An arginine projecting from a β-strand was the most distinctive residue of the site studied here, on ferrous iron transport protein A from Actinomycetes. The binder was an antibody Fv, numbered sequentially along each chain. All structures were modelled, and each effect came from comparing predicted interfaces rather than from measurement.

Target sequence: MGLWLGKPMRHTLQCMDADASTLAALPVGSRAVIETPLLDRARVRRLAELGLRAGTEVLVLHRTAGGGRVIAVQDARIALDRSTLRALPARSLPVGPA

Starting design: VH: EVQLQQSGPELVQPGASVKISCKTSGYDFTEYLMHWVKQSHGKSLEWIGGIDPVTGETSYKQSFKDKATLTVDKSSSTAYMELNSLTSEDSAVYYCATDSIKYWGQGTLVTVSA VL: DILLTQSPAILSVSPGERVSFSCRASQSVGYALHWFQQRINGSPRLLIEYGSRSASGIPSRFSGSGSGTDFTLTINSVESEDIADYYCQQDYNDIWTFGSGTKLEIK

## Trial 1

Heavy-chain Asp52Trp was paired with light-chain Ser28Trp. Asp52 had rested on target Ala65 and hydrogen-bonded to the Gly66 backbone, while Ser28 grazed target Val95. The binder was now predicted to bind far less readily, and the starting design remained the incumbent. No reliable complex emerged. An indole may have crowded the Ala65–Gly66 loop, but neither mutation was tested alone.

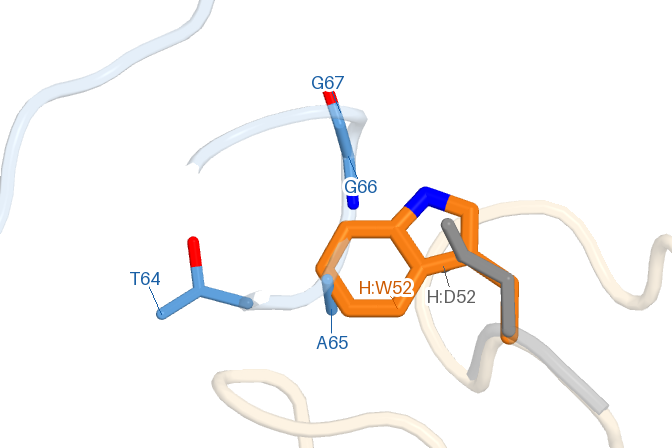
Heavy-chain Asp52Trp overlaid on the earlier pose beside target Thr64 to Gly67, with the old side chain gray, the new one orange and target residues blue. Each close-up shows one of several predicted models, with close polar atoms joined by dashes; some don't hold up in repeat predictions, and the text doesn't count them.

## Trial 2

Light-chain Gly30Ala added a methyl group where glycine had brushed target Gly29 and Val95. The prediction was an improvement, and this variant became the incumbent. Alanine also skimmed target Ser30, and light-chain Asp91 settled against target Val28. With so little new contact, a stiffer CDR-L1 was a plausible cause.

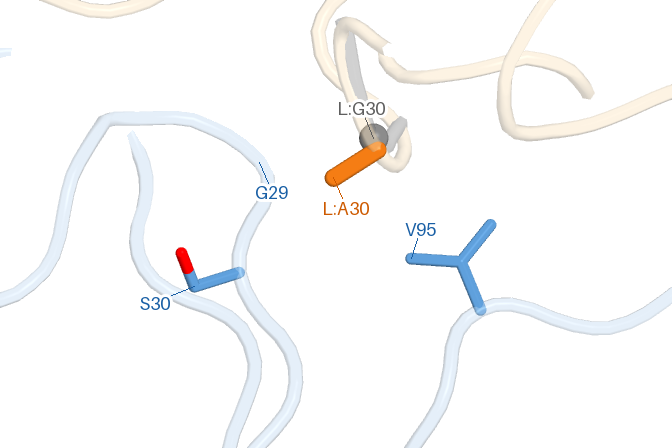
Light-chain Gly30Ala with target Gly29, Ser30 and Val95.

## Trial 3

Heavy-chain Leu33Val shortened a CDR-H1 side chain lying against target Arg63. It left the binder about equally potent in the model and was not kept. Valine preserved the contact, and heavy-chain Asp99 also pressed against Arg63, suggesting that either aliphatic residue sufficed.

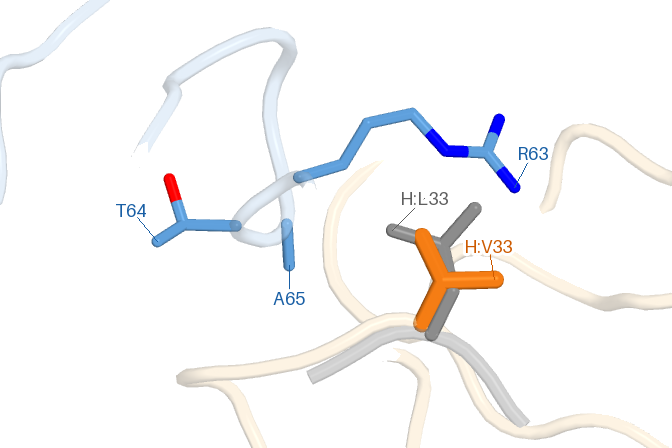
Heavy-chain Leu33Val with target Arg63, Thr64 and Ala65.

## Trial 4

Light-chain Tyr92Arg replaced a CDR-L3 ring resting on target Pro27. Set against the incumbent, the variant showed superior predicted binding and took its place. Arginine retained the proline contact and added hydrogen bonds to target Ser30 and the Val28 backbone. Its long stem probably stood in for the ring while its guanidinium reached new polar partners.

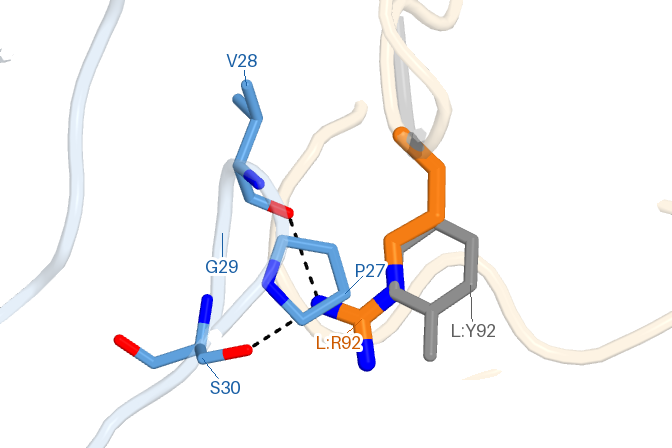
Light-chain Tyr92Arg with target Pro27 to Ser30.

## Trial 5

Heavy-chain Thr30Ile altered a residue in marginal contact with target Ala65. The binder was predicted to bind as before, and threonine stayed. Isoleucine was equally peripheral, apparently having little surface to bury.

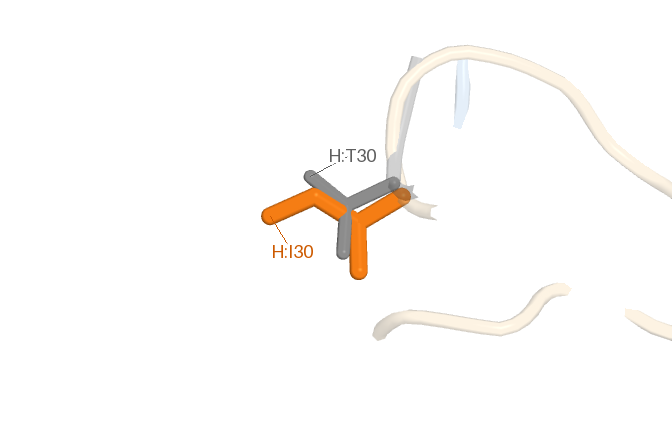
Heavy-chain Thr30Ile, with no target residue near enough to draw.

## Trial 6

Heavy-chain Tyr32Glu exchanged a ring lying against target His62 for an acid. The model indicated a regression from the incumbent, which stood. Glutamate still met His62, and heavy-chain Asp99 leaned on target Arg63, but heavy-chain Val54 left target Gly66. A carboxylate may have been poorly accommodated so near Asp99.

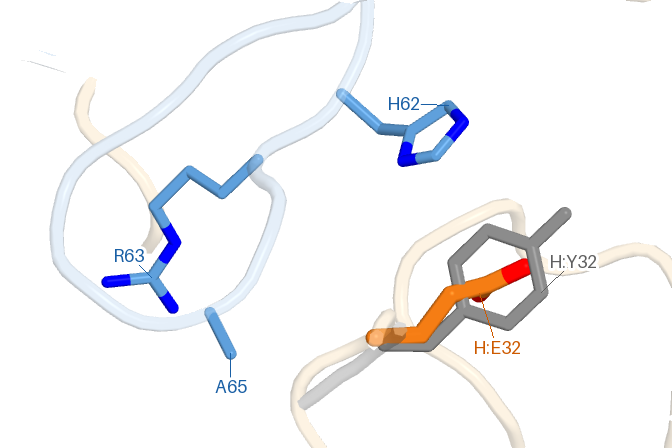
Heavy-chain Tyr32Glu with target His62, Arg63 and Ala65.

## Trial 7

Light-chain Glu49Lys reversed the charge of a framework residue salt-bridged to target Arg77. It rendered the binder far less potent by prediction and was discarded. The model found no dependable arrangement. Lysine presumably turned attraction into repulsion, in a spot where light-chain Arg53 already placed positive charge near Arg77.

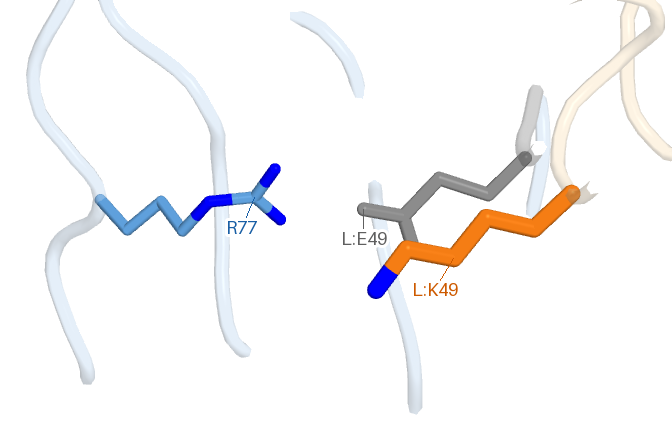
Light-chain Glu49Lys with target Arg77.

## Trial 8

Heavy-chain Tyr32Asp was combined with the light-chain reversion Ala30Gly. Tyrosine had lain against target His62, and alanine had brushed target Gly29 and Val95. Predicted binding was far inferior to that of the incumbent, which was retained. Aspartate only skimmed target His62, Arg63 and Ala65, glycine kept the faint contacts, and heavy-chain Val54 again left target Gly66. Earlier trials suggested that both mutations contributed, in unknown shares.

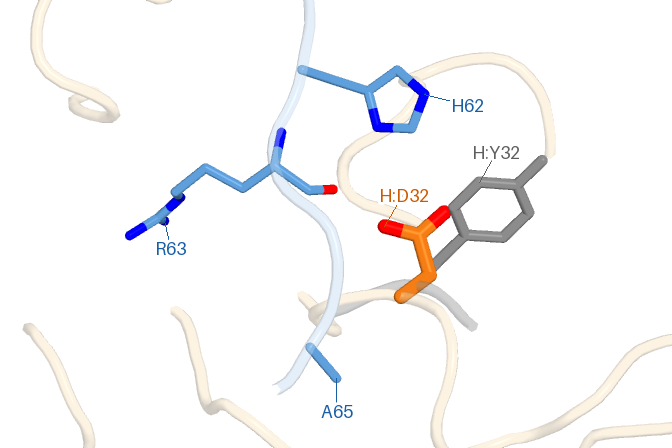
Heavy-chain Tyr32Asp with target His62, Arg63 and Ala65.

## Trial 9

Light-chain Ala32Gly removed a methyl group seated on target Val28. The binder was now expected to bind less readily, so alanine stayed. Glycine merely grazed target Val28 and Gly29, probably sacrificing a snug hydrophobic contact and loosening the loop.

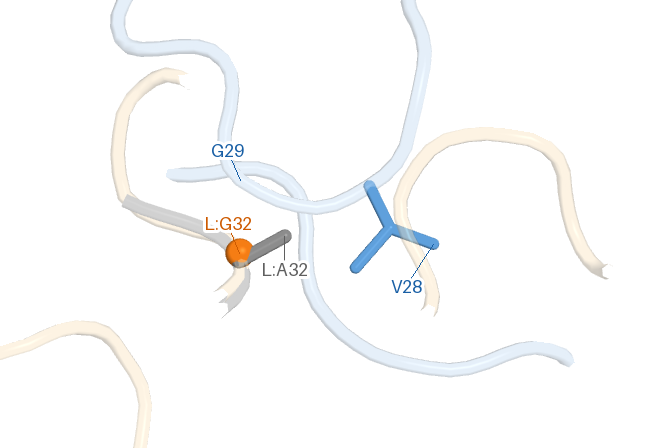
Light-chain Ala32Gly with target Val28 and Gly29.

## Trial 10

Heavy-chain Glu31Lys accompanied light-chain Asp91Ser. Glu31 had formed a backbone-to-backbone hydrogen bond with target Ala65, and Asp91 by then only brushed target Val28. The pair gave a predicted improvement and was carried forward. Both contacts persisted, while light-chain Tyr50 gained contact with Val28. Removing an acid beside that hydrophobic residue may have helped, but the mutations were not separated.

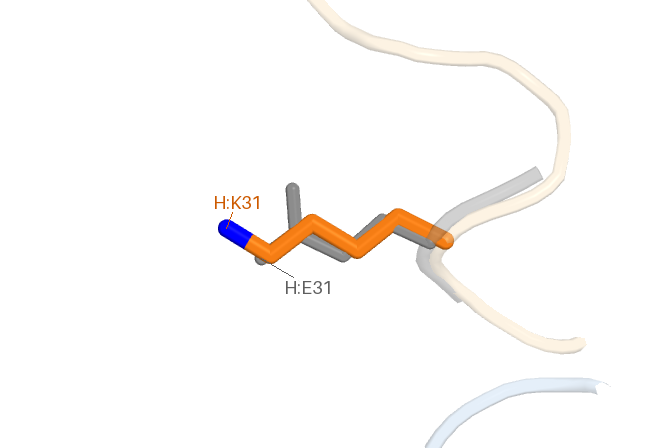
Heavy-chain Glu31Lys, with no target residue near enough to draw.

## Trial 11

Light-chain Ser28Phe and Asn93Asp changed residues that had lightly touched target Val95 and Pro27, respectively. Together they made the binder less potent in the model, and neither was kept. Phe28 and light-chain Tyr31 and Ser67 all closed on Val95, while Asp93 remained peripheral. These added contacts did not explain the decline.

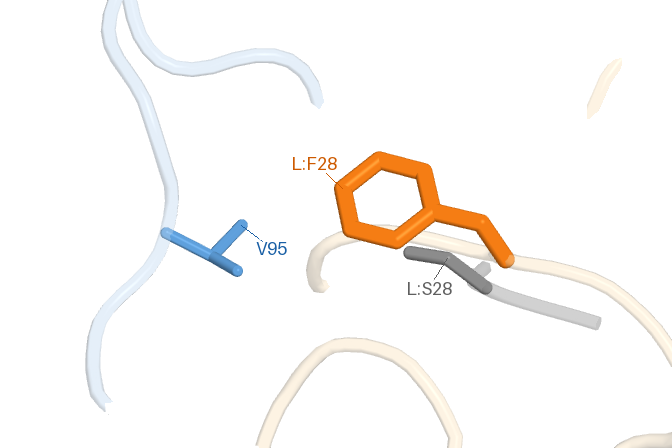
Light-chain Ser28Phe with target Val95.

## Trial 12

Heavy-chain Tyr32Arg and Ser100Thr replaced residues that both lay against target His62. Predicted binding was essentially indistinguishable from the incumbent's, and the pair was dropped. Arg32 only grazed target Ala65, and Thr100 scarcely reached His62. Heavy-chain Leu33 gained target Thr64, but heavy-chain Asp99 lost its bonds to target Arg63, and light-chain Asp94 lost a salt bridge to target Arg69. The tolerance of these losses was unexplained, although it suggested that heavy-chain position 32 did not strictly need a ring.

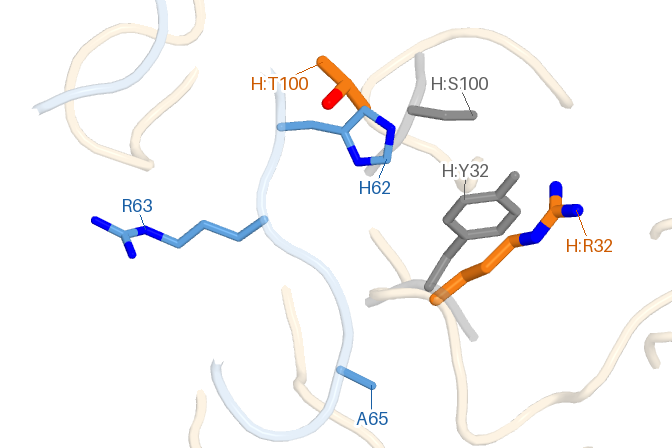
Heavy-chain Tyr32Arg and Ser100Thr with target His62, Arg63 and Ala65.

## Trial 13

Heavy-chain Asp99Leu removed the CDR-H3 carboxylate that had salt-bridged to target Arg63 and hydrogen-bonded to its backbone. The binder was predicted to bind less readily, and aspartate was retained. Leucine found no stable partner. Heavy-chain Leu33 shifted from Arg63 to target Thr64, and light-chain Asp94 lost its close fit against Arg63 and its bridge to target Arg69. Since trial 12 had tolerated losing the Asp99 bonds, this wider loosening may have mattered.

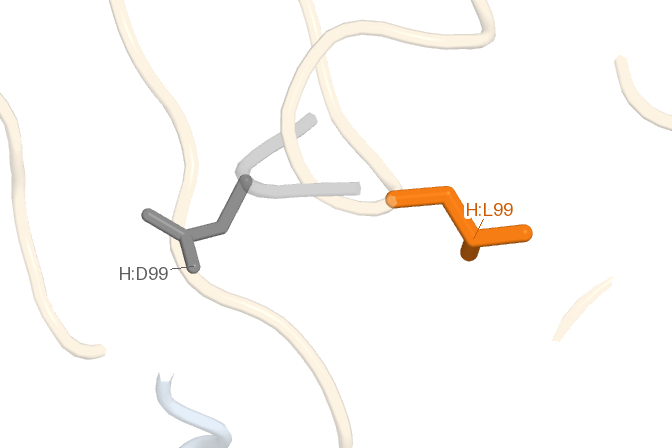
Heavy-chain Asp99Leu, with the old binder overlaid on the new pose and no target residue near enough to draw.

## Trial 14

Heavy-chain Thr30Ile, at the fringe of target Ala65, was repeated in the current incumbent. The model showed no appreciable change, and it was not adopted. Isoleucine again only brushed Ala65, consistent with a largely exposed position.

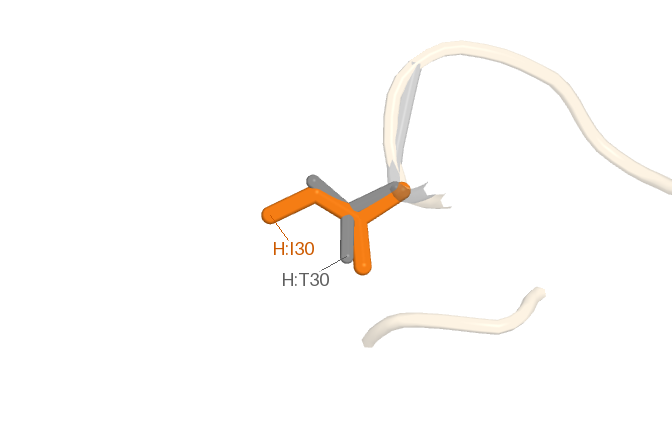
Heavy-chain Thr30Ile, with no target residue within drawing range.

## Trial 15

Heavy-chain Lys31Ile was paired with light-chain Tyr50Leu. Lys31 had bonded backbone to backbone with target Ala65. Tyr50 had covered target Val28, Leu59 and Leu61 and hydrogen-bonded to the His62 backbone. The pair lowered predicted potency and was set aside. Ile31 preserved the backbone bond, whereas Leu50 held only Leu59 and Leu61. Among other shifts, light-chain Arg53 moved from Leu59 to Leu61, and light-chain Asp94 lost target Arg69. Losing tyrosine's reach and hydroxyl seemed the likelier cause, though it was not isolated.

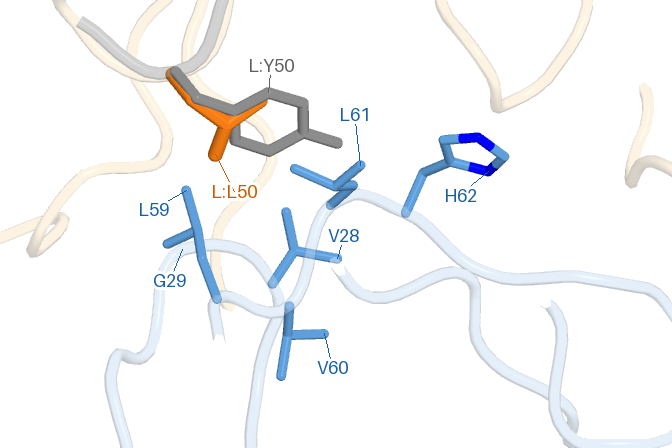
Light-chain Tyr50Leu with target Val28, Gly29 and Leu59 to His62.

## Trial 16

Heavy-chain Thr30Tyr and Asp99Arg replaced, respectively, a slight contact with target Ala65 and the acid paired with target Arg63. Computed binding was far inferior, leaving the incumbent in place. No credible complex was obtained. Repulsion between Arg99 and Arg63 was plausible, although a contribution from the tyrosine could not be excluded.

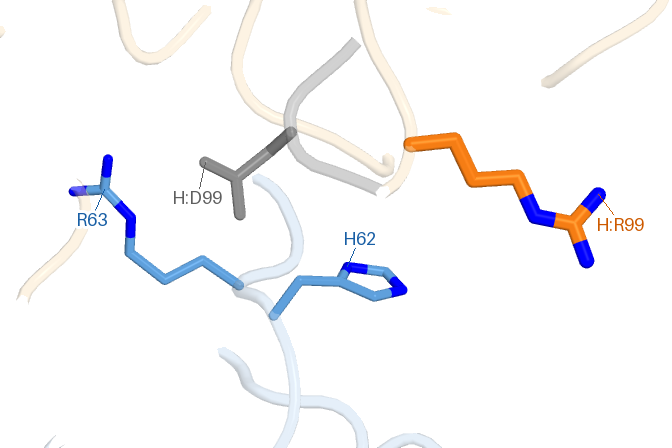
Heavy-chain Asp99Arg overlaid on the earlier pose, with target His62 and Arg63.

## Trial 17

Light-chain Asp94Tyr replaced a CDR-L3 acid that had lain against target Arg63 and salt-bridged to both it and Arg69. The binder was predicted to bind far less readily, and the mutation was rejected. The Fv adopted another pose, in which tyrosine met target Leu3, Trp4, Asp40 and Arg41, with hydrogen bonds involving Trp4 and Leu39. The carboxylate had probably anchored the original orientation.

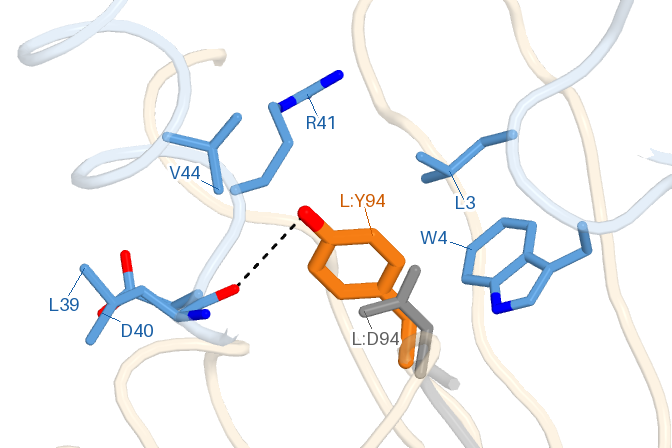
Light-chain Asp94Tyr, with the old binder overlaid on the new pose, beside target Leu3, Trp4, Leu39, Asp40, Arg41 and Val44.

## Final design

The best design, from trial 10, carried heavy-chain Glu31Lys and light-chain Gly30Ala, Asp91Ser and Tyr92Arg. Its interface was confidently modelled, and its predicted binding far exceeded that of the starting design.

Final sequence: VH: EVQLQQSGPELVQPGASVKISCKTSGYDFTKYLMHWVKQSHGKSLEWIGGIDPVTGETSYKQSFKDKATLTVDKSSSTAYMELNSLTSEDSAVYYCATDSIKYWGQGTLVTVSA VL: DILLTQSPAILSVSPGERVSFSCRASQSVAYALHWFQQRINGSPRLLIEYGSRSASGIPSRFSGSGSGTDFTLTINSVESEDIADYYCQQSRNDIWTFGSGTKLEIK

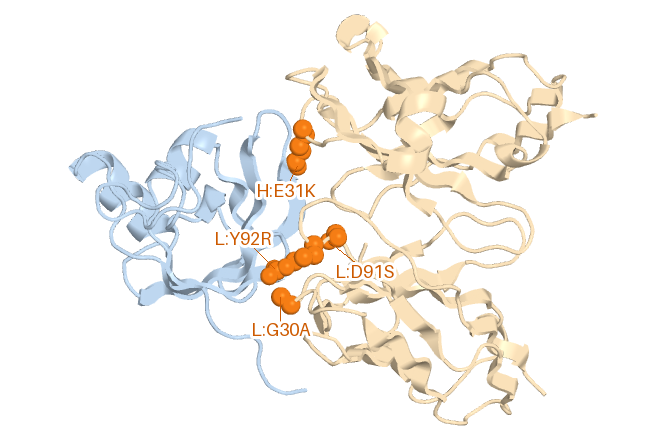
The final complex, with the target pale blue, the binder pale orange and side chains differing from the start shown as orange spheres.

## What the target favored

The predictions favored acids facing the target's arginines: light-chain Glu49 at Arg77, light-chain Asp94 at Arg63 and Arg69, and heavy-chain Asp99 at Arg63. Around target Pro27 to Ser30, they favored light-chain alanines at positions 30 and 32 and a long hydrogen-bond donor, arginine, at 92. Light-chain Tyr50 appeared to suit the hydrophobic patch of target Val28, Leu59 and Leu61, and heavy-chain Asp52 the Ala65–Gly66 loop, although both were changed only in pairs. Heavy-chain Lys31 and light-chain Ser91 were likewise supported only together.

Heavy-chain position 30 tolerated isoleucine and position 33 valine, without gain. The predictions argued against neutralizing or reversing the arginine-facing acids, placing an acid at heavy-chain position 32, or using glycine at light-chain positions 30 and 32. Variants with a bulky aromatic at light-chain position 28 also ranked lower, though each carried another mutation.